# Substitutions in a nanobody against an Actinomadura permease

The target was a permease from Actinomadura: MTMRDMVEVRLGSAAPERSLRLFDYQQDDPYIGGFRVGISAEGLDAEFSIVTGQGDGLDEFVADLAADFRGWEGERLWRSLEDTLALAATWRSGGHVRLGWTARRYGRGWCGGPLWSVGVEFILEAGEQLAGLAADLEDFFRSGVPGGDGSA

The starting nanobody, numbered sequentially along its chain, was: DVQLVESGGGLVQAGGSLRLSCAASGFTFSNYWSYWGRQAPGKGREWVSGINGDGSSTAYASSVKGRFTISRDNAKNTLYLQMNNLKPEDTALYYCVKLGKSYDPSTNTRTMGPYWGQGTQVTVSS

All structures and binding effects described here were computed, not measured.

## Trial 1: Y35N

In the binder's CDR1 loop, Y35 hydrogen-bonded to the backbone of target Y31 and lay against target I32 and L81. With asparagine there, computed binding went up, and the variant became the parent. N35 touched and hydrogen-bonded to target Y31, while binder S57 let go of that residue. In this pose, a small amide may have suited Y31 well enough to offset the lost hydrophobic packing.

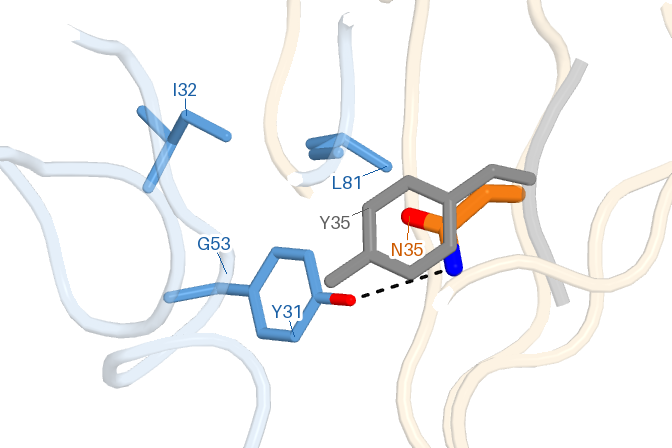
Y35N near target Y31, I32, G53 and L81, with the old side chain gray, the new one orange and target residues blue. These views use one predicted model apiece and draw its polar contacts as dashes; only those that persist from model to model count as bonds in the text.

## Trial 2: N108D

Binder N108, in CDR3, only grazed target E73, G74 and E75. Predicted affinity decreased with aspartate, so the parent was kept. D108 made no lasting contact, and binder R110 lost its backbone hydrogen bond to target E75. The nearby glutamates may have repelled the new charge in this arrangement.

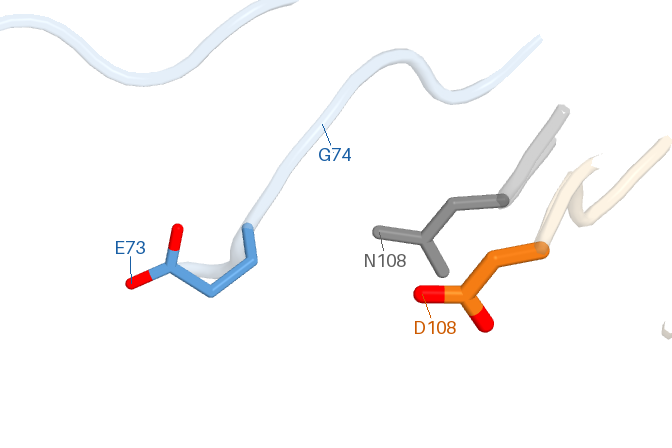
N108D near target E73 and G74.

## Trial 3: G53A

Alanine replaced binder G53, a CDR2 residue without stable target contacts. The variant was inferior by the score and was dropped. A53 also stayed clear of the target, but binder N35 lost target Y31, which binder A59 now touched, and binder R110 lost its bond to target E75. Removing glycine's flexibility may have reshaped the loop.

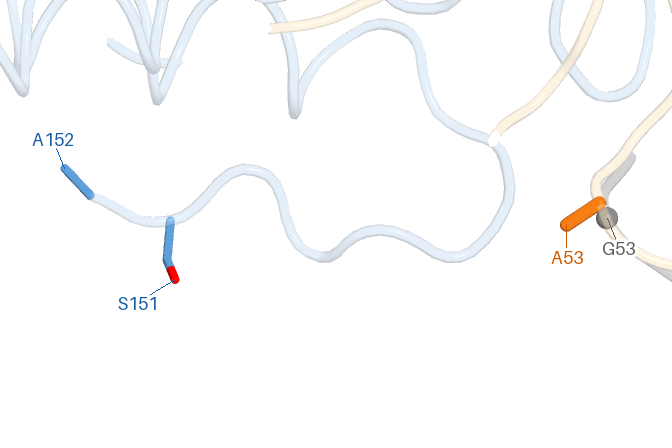
Binder G53A near target S151 and A152.

## Trial 4: N31D, W33Y and N35D

This trial combined N31D, W33Y and N35D in CDR1. Binder W33 and N35 both touched target Y31, whereas N31 had no regular partner. Computed binding went down, and the parent stood. Binder Y33 preserved the aromatic contact, but neither aspartate engaged the target. Losing the N35 hydrogen bond was a plausible cause, though not an isolated one.

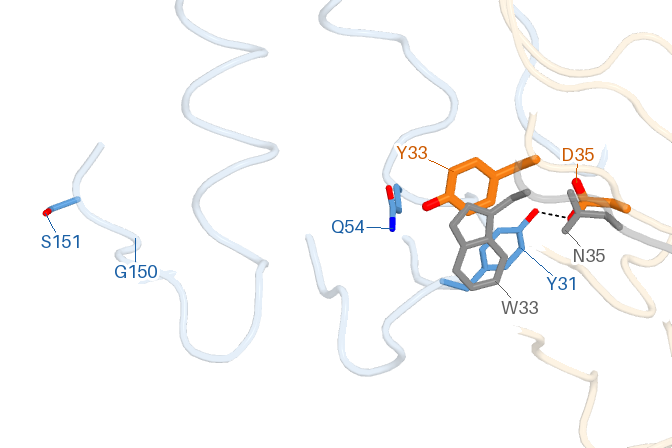
W33Y and N35D near target Y31, Q54, G150 and S151.

## Trial 5: N35Y, D54S and N108D

The reversion N35Y was joined by D54S in CDR2 and by N108D. Binder N35 had bonded to target Y31, N108 had brushed target E73 to E75, and D54 had no consistent contact. The variant was predicted to bind far more weakly and was discarded. In a shifted pose, Y35 reached target L81 and the Y31 backbone, D108 only skimmed target E75, and binder R110 lost its bond there. The shift may have loosened the CDR3 pairing, but no single substitution could be blamed.

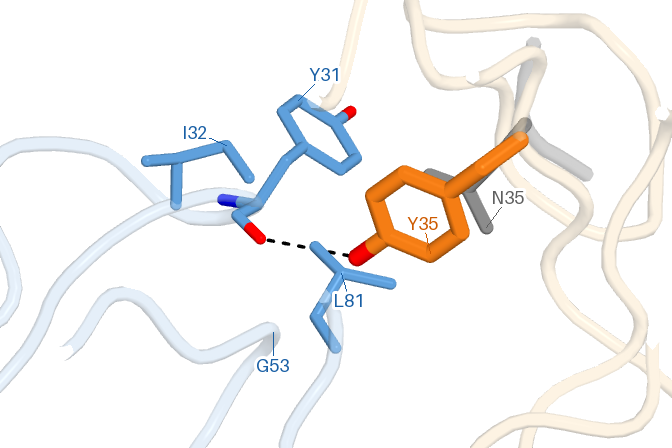
N35Y near target Y31, I32, G53 and L81.

## Trial 6: S34A, N35Y and N108D

Here N35Y and N108D, beside target Y31 and E73 to E75 respectively, came with S34A, at a CDR1 position lacking a stable target partner. Predicted affinity decreased sharply, leaving the parent in place. Binder Y35 rested on target I32 and L81, D108 held no contact, and R110 again lost its bond to target E75. That loss had also accompanied milder declines, so it was probably not the whole explanation.

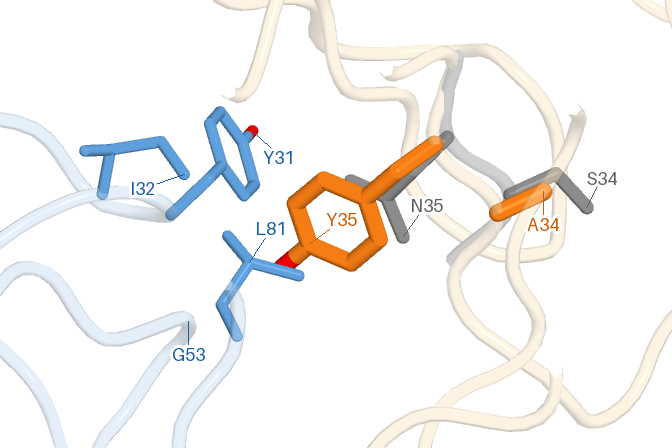
N35Y and S34A near target Y31, I32, G53 and L81.

## Trial 7: F29S, N35Y and N108D

N35Y and N108D, altering the same contacts, were next combined with F29S in CDR1, where F29 made no lasting target contact. Computed binding went up, and this variant became the parent, differing from the start by F29S and N108D.

The pose shifted. Binder D108 now lay against target G74 and paired its backbone with E75, while binder Y35 met target I32 and L81. Binder Y32 gained a hydrogen bond to target E60, and W33 gained one to the backbone of target G53, although framework K43 and W47 gave up contacts. S29 stayed off the target. Removing the bulky phenylalanine may have let CDR1 settle differently, but F29S was never tested alone.

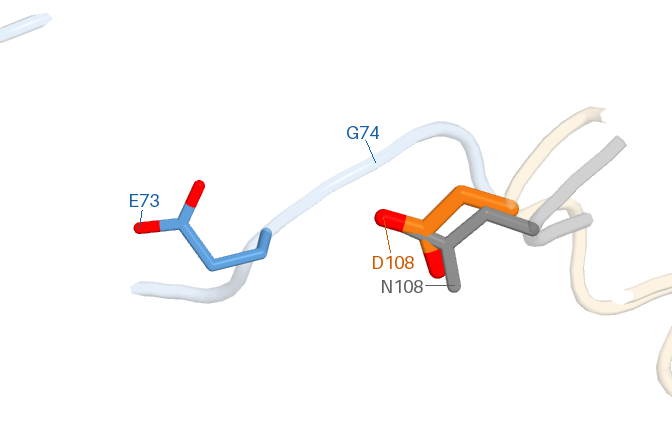
N108D beside target E73 and G74.

## Trial 8: S34A

Binder S34, still without a stable target contact, was changed to alanine alone. The variant was far inferior by the score and was rejected. No reliable complex was predicted, so contacts could not explain the result. The serine hydroxyl may have supported the nanobody's own structure, which could also have mattered in trial 6.

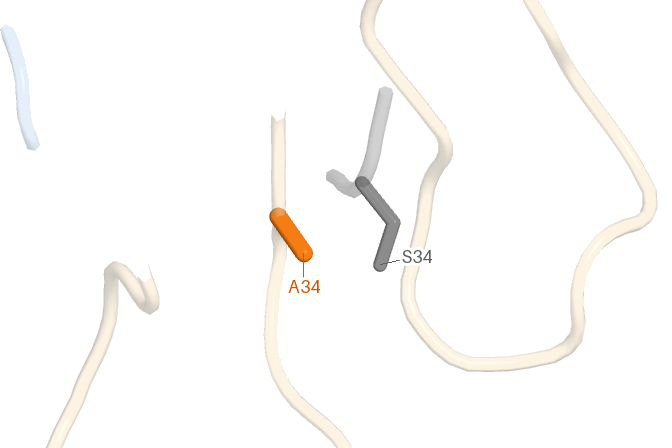
S34A, with no target residue near enough to draw.

## Trial 9: L99Q

Glutamine replaced binder L99, which leaned on target D56 from CDR3. This design was expected to be a weaker binder, so leucine stayed. Q99 kept the contact and added a hydrogen bond to the D56 backbone. That bond perhaps failed to repay the cost of stripping water from the amide.

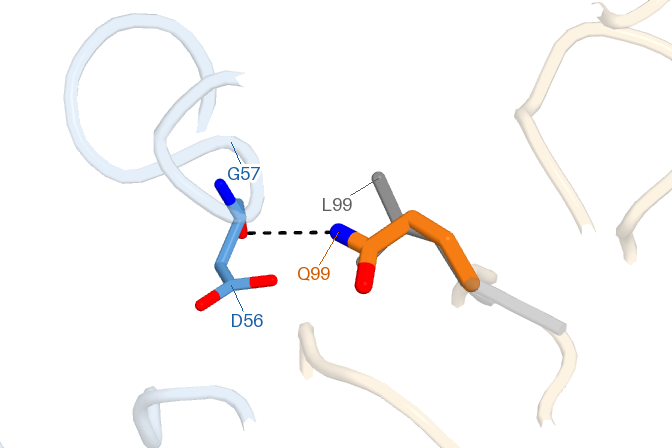
L99Q near target D56 and G57.

## Trial 10: W33T, K101Y and D108L

W33T, K101Y and D108L were made together. Binder W33 had covered target Y31, G53 and Q54, K101 in CDR3 had formed salt bridges with target E60 and D64, and D108 had met target G74 and E75. Computed binding went down steeply, and none was retained. The pose moved, all three new residues lacked stable contacts, and binder Y32 lost target E60. Removing a broad ring and a complementary charge together was probably costly, though the effects could not be separated.

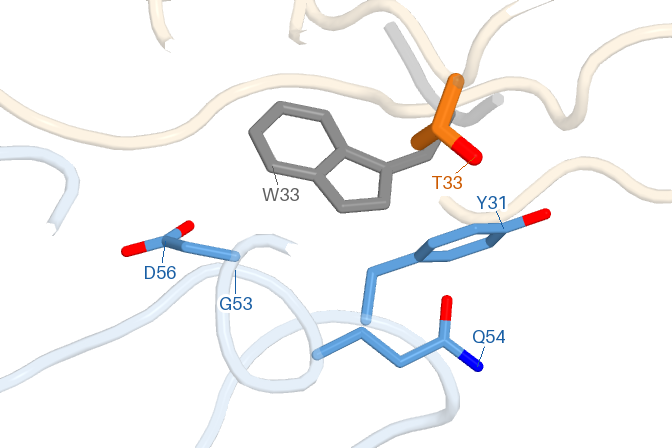
W33T near target Y31, G53, Q54 and D56.

## Trial 11: Y35R, G50L and K101D

This trial introduced Y35R, G50L and K101D. Binder Y35 had touched target I32 and L81, G50 in CDR2 had grazed target Y31, and K101 had paired with target E60 and D64. Predicted affinity decreased greatly, and the parent remained. The variant could not be placed confidently on the target. Possible causes included a charge beside hydrophobic residues, crowding at position 50 and an aspartate facing two acids.

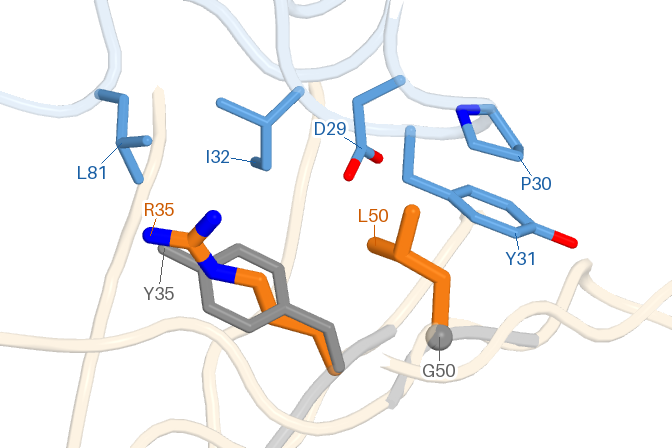
Y35R and G50L overlaid on the parent's pose, near target D29, P30, Y31, I32 and L81.

## Trial 12: Y32L, V97W and L99V

Y32L accompanied the CDR3 substitutions V97W and L99V. Binder Y32 had hydrogen-bonded to target E60, V97 had just reached target L81, and L99 had rested on target D56. The variant was predicted to bind much more weakly and was set aside. W97 met target I32 and L81, and V99 kept D56, but L32 scarcely reached E60. Binder Y35 lost target I32, and W33 lost target G53. The missing Y32 hydroxyl and crowding by the new tryptophan may both have contributed.

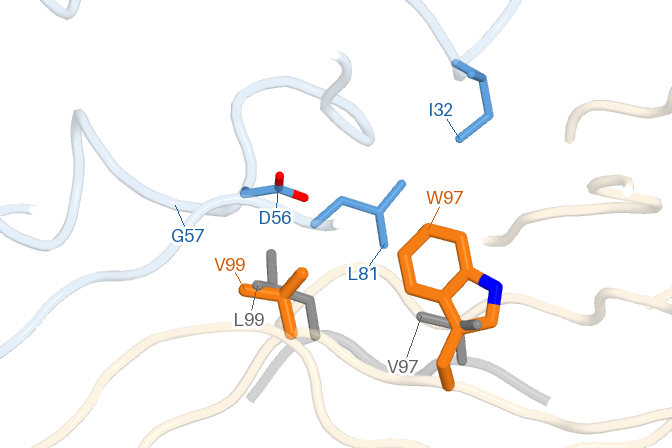
L99V and V97W near target I32, D56, G57 and L81.

## Trial 13: P114L

Binder P114, in CDR3, nestled among target D56, R79, S80 and L81, with a backbone hydrogen bond to R79. With leucine, computed binding went down markedly, so proline was kept. L114 retained the bond but no longer packed against R79 or S80, and binder W33, Y35 and N52 also lost contacts. Proline's compact, rigid ring probably helped seat the wider interface.

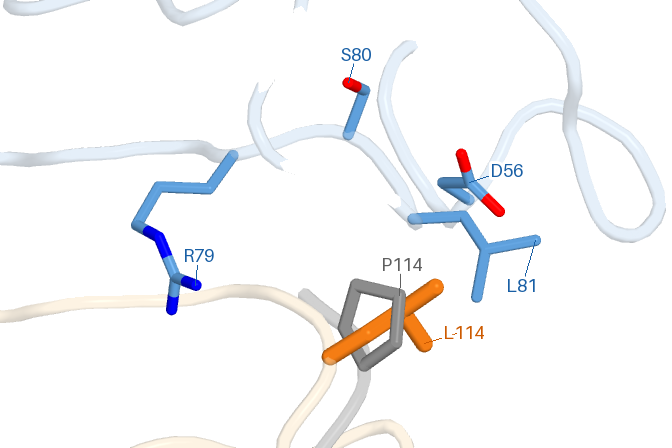
P114L near target D56, R79, S80 and L81.

## Trial 14: N52S

Serine replaced binder N52, a CDR2 residue whose backbone hydrogen-bonded to target Y31. Predicted affinity was essentially unchanged, and the parent was retained. In a shifted pose, S52 had no lasting contact and binder W33 left target G53. However, binder Y35, R45 and W47 picked up target G53, W110 and L81, respectively. The gains and losses apparently balanced.

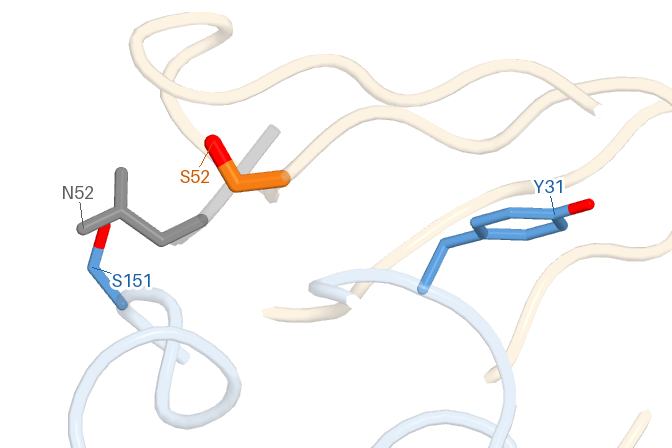
N52S near target Y31 and S151.

## Trial 15: G50I, T111D and Y115R

G50I was combined with T111D and Y115R in CDR3. Binder G50 had lightly touched target Y31, while T111 and Y115 had lain against target L77 and R79, respectively. The design was expected to be a far weaker binder and was not carried forward. No dependable pose emerged. Added bulk, an acid beside leucine and repulsion between arginines were all possible reasons.

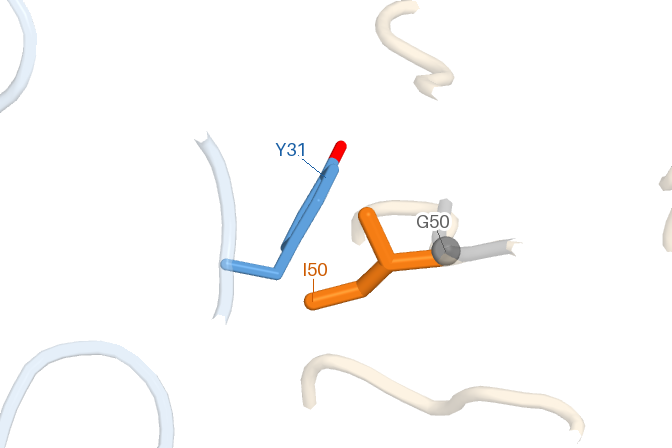
G50I overlaid on the parent's pose, near target Y31.

## Trial 16: Y115N

Binder Y115, which lay against target R79, became asparagine. Predicted affinity decreased, and tyrosine stayed. N115 lost the contact and the pose shifted. Binder Y35 and W47 gained hydrogen bonds, but Y32 and W33 lost theirs to target E60 and G53. An aromatic ring against the arginine may have steadied the parent's orientation.

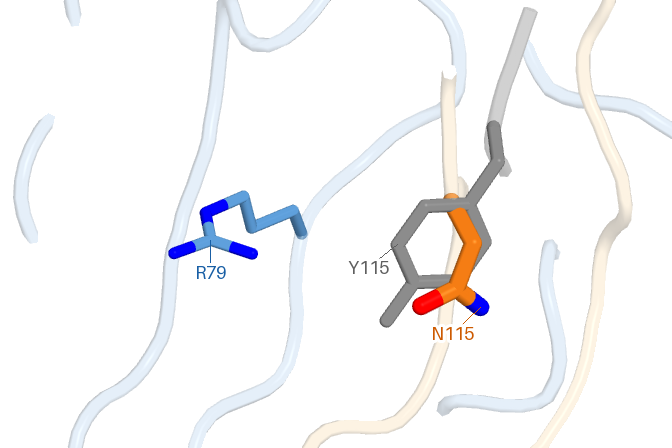
Y115N near target R79.

## The resulting design and the target's preferences

The best design came from trial 7. It carried F29S and N108D and was predicted to bind far more tightly than the start, with a confidently modelled interface.

Its sequence was: DVQLVESGGGLVQAGGSLRLSCAASGFTSSNYWSYWGRQAPGKGREWVSGINGDGSSTAYASSVKGRFTISRDNAKNTLYLQMNNLKPEDTALYYCVKLGKSYDPSTDTRTMGPYWGQGTQVTVSS

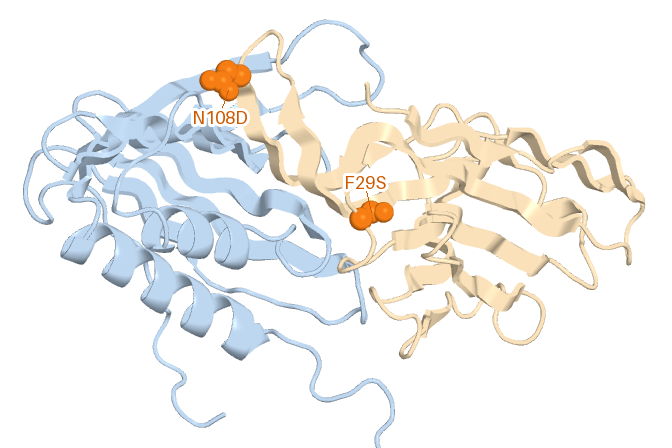
The final complex, with the target pale blue, the binder pale orange and the F29S and N108D side chains as orange spheres.

The predictions favored a CDR3 whose backbone, at positions 108, 110 and 112, paired with the target strand from E75 to R79. Binder M112, never varied, supplied a hydrophobic side chain against target F61 and W78. Nearby, single substitutions supported a rigid proline at binder position 114, an aromatic ring at 115 and a nonpolar leucine at 99.

The favored pose also met target E60 with the hydroxyl of binder Y32, and target E60 and D64 with the positive charge of binder K101. Large aromatics at binder positions 33 and 35 covered target Y31, I32 and L81. These preferences rested mostly on combined substitutions, and context mattered: Y35 and D108 were each disfavored in an earlier parent, yet both belonged to the best design alongside S29.

The predictions argued against alanine at binder S34 or G53, although neither held a target contact. More tentatively, they disfavored bulk at binder positions 50 and 97, a charge at 35 and loss of the positive charge at 101.